# Side-chain substitutions in a minibinder against a Pseudoxanthomonas Hpt domain-containing protein

Target, the Hpt domain-containing protein (possibly a single domain of it): MKMGREQTPPYPVLAALLGGDGRKMRSILRVFHLSVSKDIEAIEQAAARGQWFVVLRLAHRISIGCRQIGEERMAEELISDVVSAIECARTGAGSFARQFRGARHGLIQVLNLAEAYAAADELDSVA

Starting minibinder, 65 residues: MSIDLSSGKPLTEEEAEEVKEAFKEKALKELRKEVKKLYPDADVEKIKLEPPSPFAIALYAAIVS

Folding the sequences together gives this model.
């Protein structure tokens, strides 16, 4: 009777993986932000060097993380856009950087939300 | 993957590890498919995921702790 309404937590996939531990979730989301930020930079550097295999592997590493925090749509969009951006760059139809711009923006928004979630609960974690 | 993650209900440690490996297996399968499209002559069985990121290492440690 009590709690007759189901409420989906902000990061349900991550909560399931971490046993509902809010402190673990906040810690992991901070690491997610830092780790993915560095991988975005690495993608851009690899693309500037034409290292398309490295770009794909880095994009897939980011996509795993996105799925693990519940960002399934971003994971799918990232891979689709990166593949298209590589094809454009390899065929001369456009540059990787221009074609990657949308996915990069979407990733940054995901990262900003993760950081905001972790920061907003900082005071509650002080014992 | 048969485990429902959308509700956020906690998994056992064993289930969480299983789901973690399922995410990796899906990503590897997709990566190999994509490489084959870009490089039809590639030996896709030799293609591996990137080494674990700091996020992946931290997540794995958190799952088992």
């Amino acid at each position: 009777m009590k709690m007759g309404r189901e409420q989906t937590p902000p990061y349900p996939v991550l909560a399931a993986l971490l046993g509902g531990d809010g402190r673990k979730m906040r810690s992991i989301l901070r690491v997610f932000h830092l780790s993915v930020s560095k991988d975005i930079e690495a993608i851009e550097q690899a693309a500037a060097r034409g290292q398309w295999f490295v770009v794909l592997r880095l994009a897939h590493r980011i996509s795993i993380g996105c799925r693990q925090i519940g960002e399934e749509r971003m994971a799918e969009e990232l891979i689709s856009d990166v593949v298209s951006a590589i094809e454009c760059a390899r065929t001369g139809a456009g540059s990787f950087a221009r074609q990657f711009r949308g996915a990069r923006h979407g990733l940054i928004q995901v990262l900003n939300l993760a950081e905001a979630y972790a920061a907003a609960d900082e005071l509650d974690s002080v014992a | 993957m048969s485990i429902d993650l959308s509700s956020g209900k906690p998994l056992t440690e064993e289930e969480a590890e299983e789901v973690k490996e399922a995410f990796k297996e899906k990503a590897l399968k997709e990566l190999r498919k994509e490489v084959k499209k870009l490089y039809p002559d590639a030996d896709v069985e030799k293609i591996k995921l990137e080494p674990p990121s700091p996020f992946a290492i931290a997540l794995y440690a958190a799952i088992v702790s």

The site is mostly helical. The binder's first helix runs from target Leu17 past Gln68, Ile64 and His60 to Ile86, a loop crosses target Arg57 and Arg61, and the second helix lies against target Ile28, Val31 and Phe32. All structures and binding effects here are computed, not measured, and may be mistaken.

Each variant is built on and compared with the reference, the best design so far. Substitutions are always in the binder.

## Lys26Gln + Glu50Val

Lys26 sits near the like-charged target Arg67, while loop residue Glu50 forms a salt bridge with target Arg57 and touches Leu58 and Arg61. Predicted affinity is much lower. Gln26 rests against Arg67, and Val50 still touches Arg57 and Arg61 but cannot pair with their charge. Losing the salt bridge may outweigh any relief from repulsion.

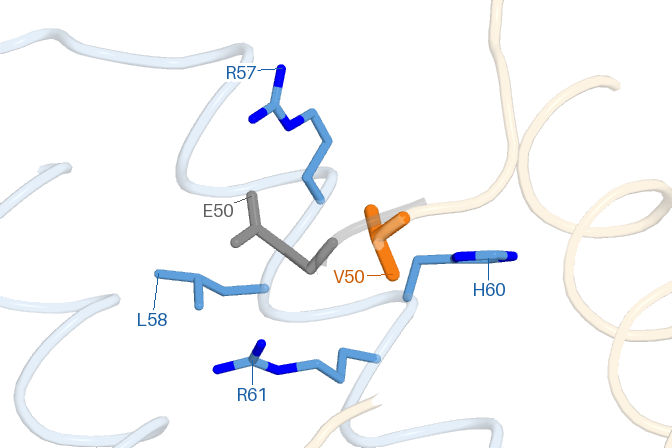
Glu50Val beside target Arg57, Leu58 and Arg61, with the old side chain gray, the new one orange and target residues blue. Only one of the repeated predictions is pictured each time, with dashes for its possible hydrogen bonds; the text goes by what most predictions agree on, which may be fewer bonds.

## Leu31Lys + Leu49Ser

Leu31, in the first helix, lies against target Leu56 and His60, and loop residue Leu49 covers target Ile64. The pair lowers predicted affinity sharply. Lys31 keeps only His60 and Ser49 finds no stable partner, suggesting that polar side chains cover these hydrophobic spots poorly.

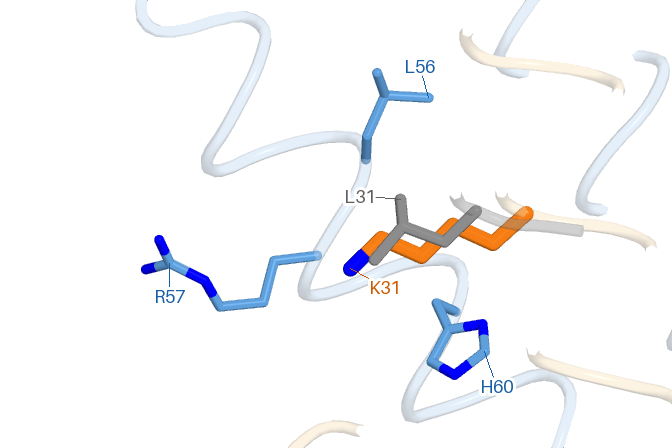
Leu31Lys with target Leu56, Arg57 and His60.

## Glu30Gln + Leu49Ile

Glu30, in the first helix, only grazes target His60, and Leu49 touches target Ile64. This variant has much lower predicted affinity. Gln30 gains hydrogen bonds to target Arg67 and the Glu76 backbone, but Ile49 leaves Ile64, and the binder's hydrogen bonds to target His60 and Arg90 disappear. The new bonds apparently do not make up for these losses.

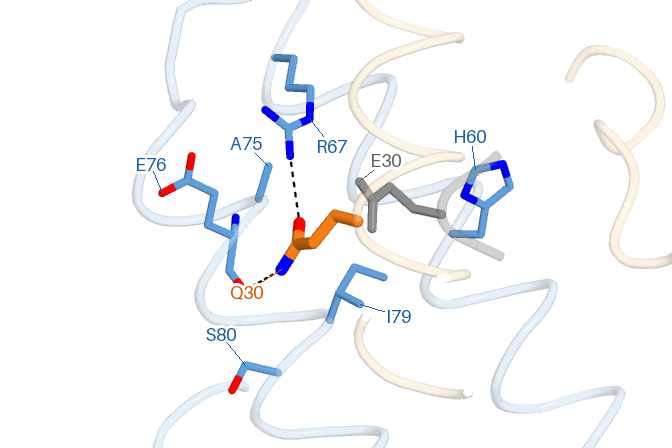
Glu30Gln among target His60, Arg67, Glu76 and Ile79.

## Gly8Val + Leu31Thr

Gly8, in the N-terminal loop, skims target Pro12, Ala15 and Ala16, while Leu31 meets target Leu56 and His60. Predicted affinity is far lower, and the binder cannot be placed reliably. Valine may restrict the loop, or threonine may be too short and polar to replace leucine, but there are no dependable contacts to check.

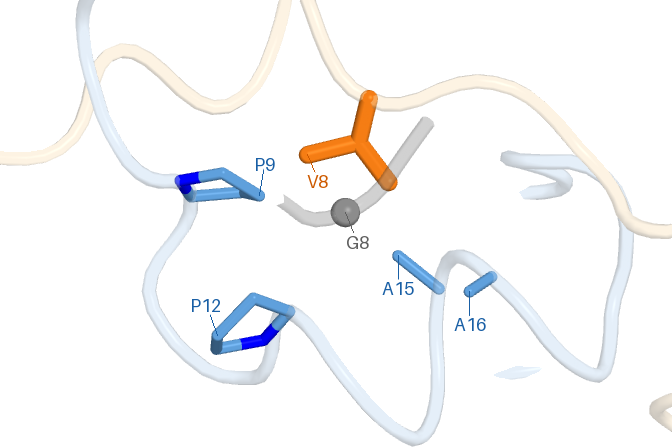
Gly8Val near target Pro12, Ala15 and Ala16, with the variant overlaid on the reference pose.

## Pro10Lys + Glu30Asp

Loop residue Pro10 rests on target Gly19, and Glu30 lies at the edge of target His60. The result is lower predicted affinity. Asp30 forms a salt bridge with target Arg67, but Lys10 has no lasting contact and binder Glu34 loses its hydrogen bond to His60. Proline's rigidity may help seat the loop.

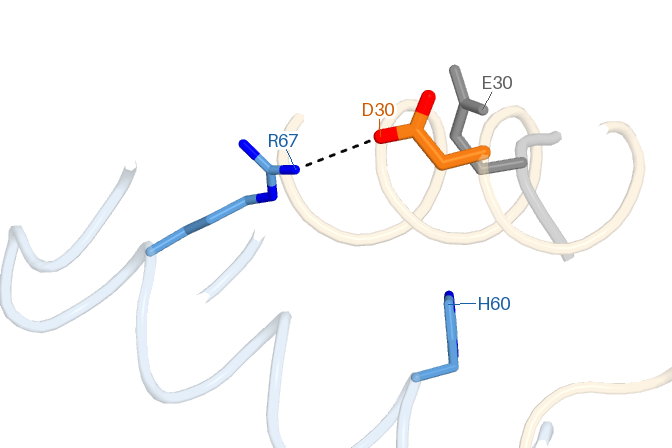
Glu30Asp with target His60 and Arg67.

## Leu5Trp + Ala16Asp

Leu5, in the N-terminal loop, touches target Val13, and the binder's Ala16, in the first helix, touches target Leu17. Predicted affinity drops steeply, with no trustworthy binding arrangement. Tryptophan's bulk or a charge beside Leu17 could be responsible.

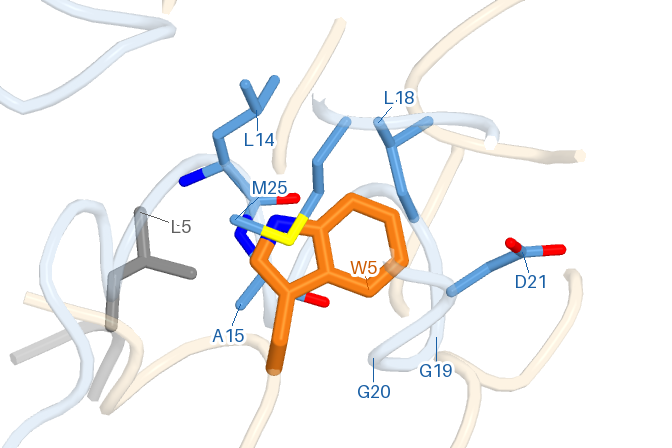
Leu5Trp near target Leu14, Leu18 and Met25, with the variant overlaid on the reference pose.

## Leu31Thr + Phe55Glu

Leu31 contacts target Leu56 and His60, while Phe55, in the second helix, sits among target Ile28, Val31, Phe32, Gly65, Gln68 and Ile69. Predicted affinity is much lower, and the binder's position is uncertain. Shortening Leu31 and putting a carboxylate in largely nonpolar surroundings plausibly disturbs the seating of both helices.

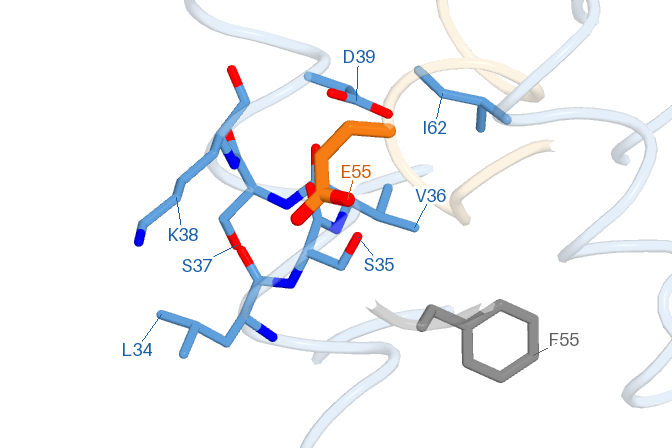
Phe55Glu near target Leu34, Ser35 and Lys38, with the variant overlaid on the reference pose.

## Leu11Ile + Leu38Phe

Loop residue Leu11 touches target Ala16 and shares a backbone hydrogen bond with it. Leu38, at the end of the first helix, touches target Ile86 and makes a backbone hydrogen bond to Arg90. Predicted affinity is higher, and this variant becomes the reference.

Both positions keep their contacts, and Phe38 also spreads over target Leu56, Val83, Glu87 and Arg90. Binder Lys37 gains a salt bridge with Glu87. The ring's broader coverage is a likely reason, although neither substitution is tested alone.

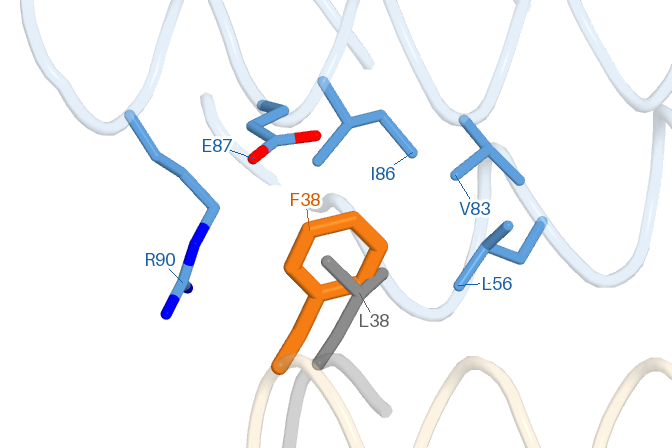
Leu38Phe with target Leu56, Val83, Ile86, Glu87 and Arg90.

## Pro10Gly + Ala62Ile

Pro10 contacts target Gly19. Ala62, in the second helix, touches target Ile28 and makes a backbone hydrogen bond to Lys24. Together the substitutions give far lower predicted affinity. Gly10 only brushes the target, and although Ile62 lies against Lys24 and Ile28, neither it nor binder Ser65 hydrogen-bonds to Lys24. A looser loop and a crowded helix end could both contribute.

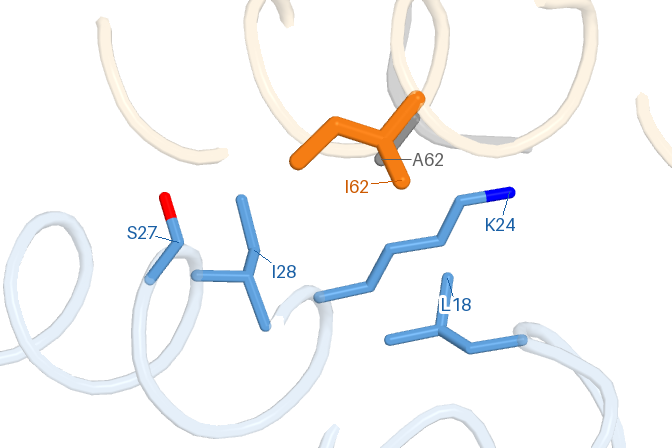
Ala62Ile beside target Leu18, Lys24, Ser27 and Ile28.

## Ala27Gly + Phe38Leu

Ala27, in the first helix, fits against target His60 and Ile64, and Phe38 covers the patch around target Val83 and Ile86. Predicted affinity falls a long way. Leu38 retains most of the ring's partners, but Gly27 hardly reaches the target, and the binder loses the Glu34 hydrogen bond and Lys37 salt bridge. Glycine may destabilize the helix, adding to any cost of removing the ring.

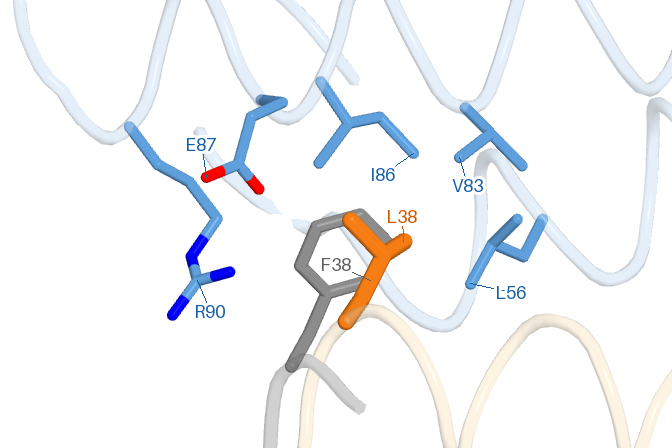
Phe38Leu with target Leu56, Val83, Ile86, Glu87 and Arg90.

## Lys20Met + Phe55Ala

Lys20, in the first helix, scarcely reaches target Gln68, while Phe55 contacts target Ile28, Phe32, Gly65, Gln68 and Ile69. The variant has higher predicted affinity, so both substitutions join the reference.

Met20 settles against Gln68. Ala55 touches target Val31 and Phe32 and makes a backbone hydrogen bond to Ser35. Methionine's uncharged chain may pack better, and alanine may let the second helix reseat despite touching fewer residues. Their contributions cannot be separated.

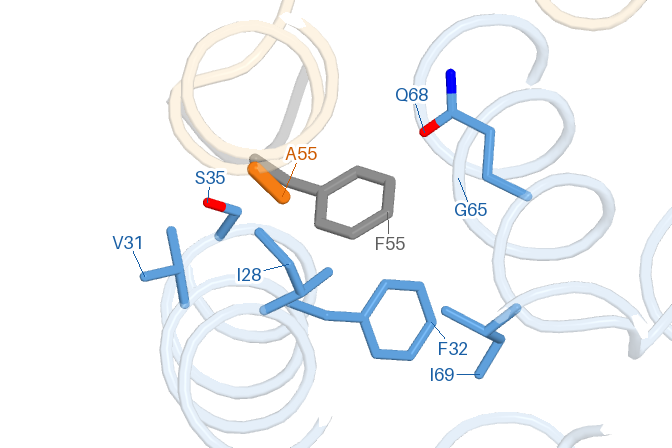
Phe55Ala among target Ile28, Val31, Phe32, Ser35 and Gln68.

## Ala27His + Glu34Ile

Ala27 meets target His60 and Ile64. Two turns along, Glu34 hydrogen-bonds to His60 and lies against target Leu56 and Val83. Predicted affinity is much lower. His27 keeps its neighbors and adds a backbone hydrogen bond to His60, whereas Ile34 retains only Leu56 and Val83. Loss of glutamate's polar contact, or histidine's bulk, may be the cause.

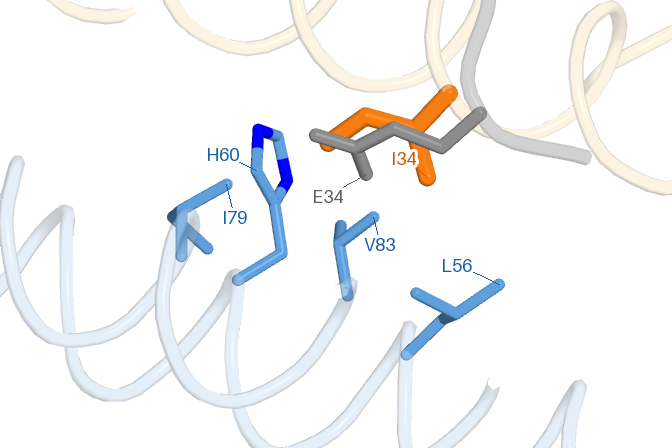
Glu34Ile with target Leu56, His60, Ile79 and Val83.

## Ala58Val + Ile63Leu

In the second helix, Ala58 grazes target Ile28 and Ile63 rests on target Leu17. A large fall in predicted affinity follows. Val58 touches target Ile28 and Val31 and Leu63 keeps Leu17, so local contacts do not explain it. Binder Lys48 and Glu50 lose their bonds to target Arg57, which may indicate a shift reaching the loop.

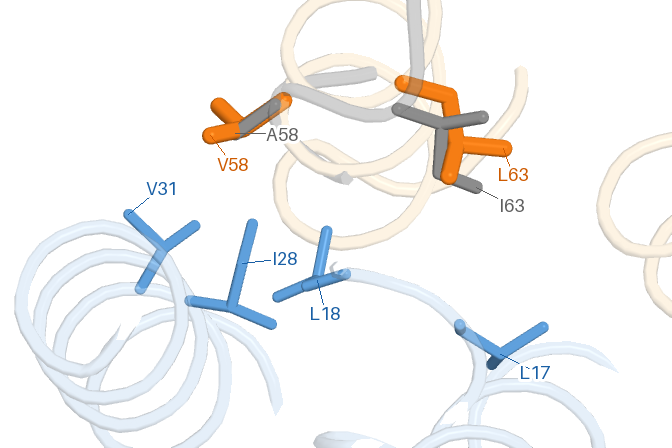
Ala58Val + Ile63Leu beside target Leu17, Leu18, Ile28 and Val31.

## Leu5Ile + Ala16Phe

Binder Leu5 and Ala16 touch target Val13 and Leu17, respectively. Predicted affinity comes out lower. Ile5 has no stable contact, Phe16 only skims Leu17, and binder Ile11 loses its backbone hydrogen bond to target Ala16. The ring may be too large to let this region sit closely.

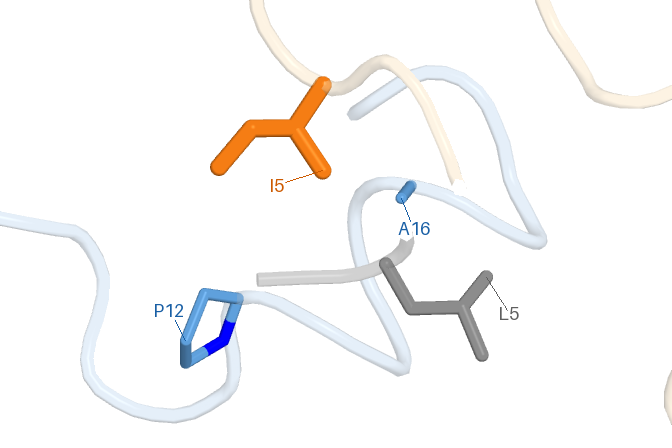
Leu5Ile near target Pro12 and Ala16, with the reference binder overlaid on the variant's pose.

## Glu34Val + Phe38Gln

Glu34 hydrogen-bonds to target His60, and Phe38 spans target Leu56, Val83, Ile86, Glu87 and Arg90. Replacing both leaves predicted affinity far lower. Val34 touches target Ile79 and Val83, and Gln38 keeps only Val83 and Glu87. The helix end probably suffers from losing both hydrophobic coverage and its hydrogen bonds to His60 and Arg90.

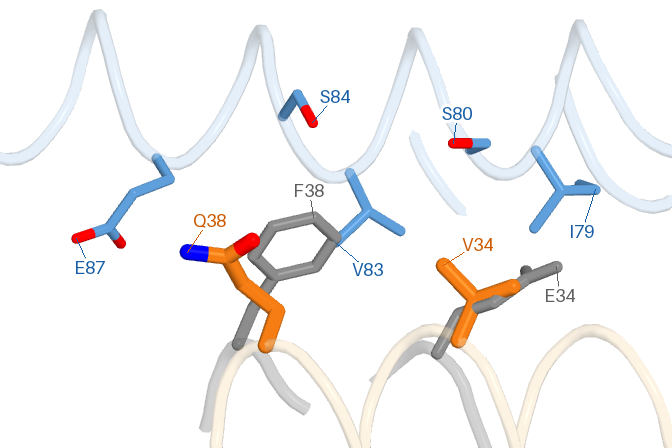
Glu34Val + Phe38Gln near target Ile79, Val83 and Glu87, with the reference binder overlaid on the variant's pose.

## Glu30Gln + Ile63Glu

Glu30 makes marginal contact with target His60, and Ile63 covers target Leu17. Predicted affinity is much lower. Gln30 now lies against His60, but binder Ala27 and Glu34 lose their packing there, and Glu63 has no steady partner. A charged side chain probably suits Leu17 poorly, though the rearrangement at His60 may also matter.

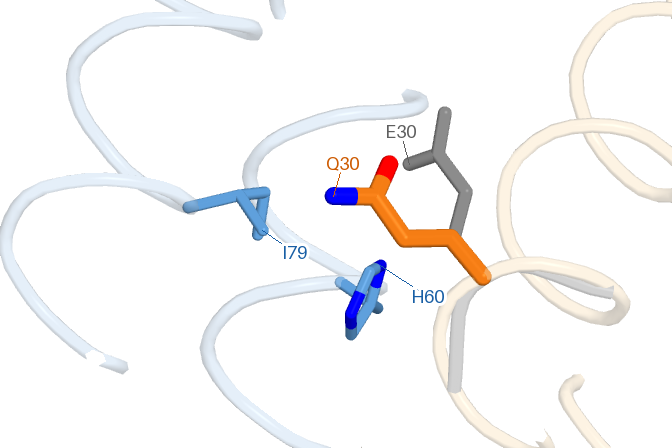
Glu30Gln with target His60 and Ile79.

## Leu11Ile + Lys20Met + Leu38Phe + Phe55Ala

The best design overall carries these four substitutions, with a confidently modelled interface and much higher predicted affinity than the start.

Final sequence: MSIDLSSGKPITEEEAEEVMEAFKEKALKELRKEVKKFYPDADVEKIKLEPPSPAAIALYAAIVS

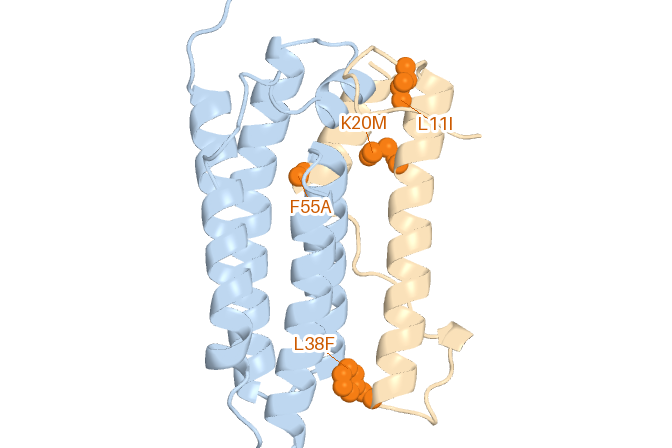
The final complex, with the target pale blue, the binder pale orange and side chains that differ from the start as orange spheres.

## What the predictions favor

Because substitutions come in pairs, preferences at single positions are inferences. Along the binder's first helix, the predictions favor an aromatic ring at 38 over target Val83 and Ile86, leucine at 31 against target Leu56, and methionine at 20 beside target Gln68. Isoleucine at 63 covers target Leu17, while alanine appears to suit binder positions 16, 27, 55, 58 and 62.

The favored polar contacts join binder Glu34 to target His60, binder Glu50 to target Arg57, binder Lys37 to target Glu87, and the backbones of binder Ile11 and target Ala16.

The predictions disfavor charges at binder positions 16, 31, 55 and 63, replacement of binder Pro10, and extra bulk where alanine already fits. New contacts tend not to raise predicted affinity when established hydrogen bonds or salt bridges are lost in exchange.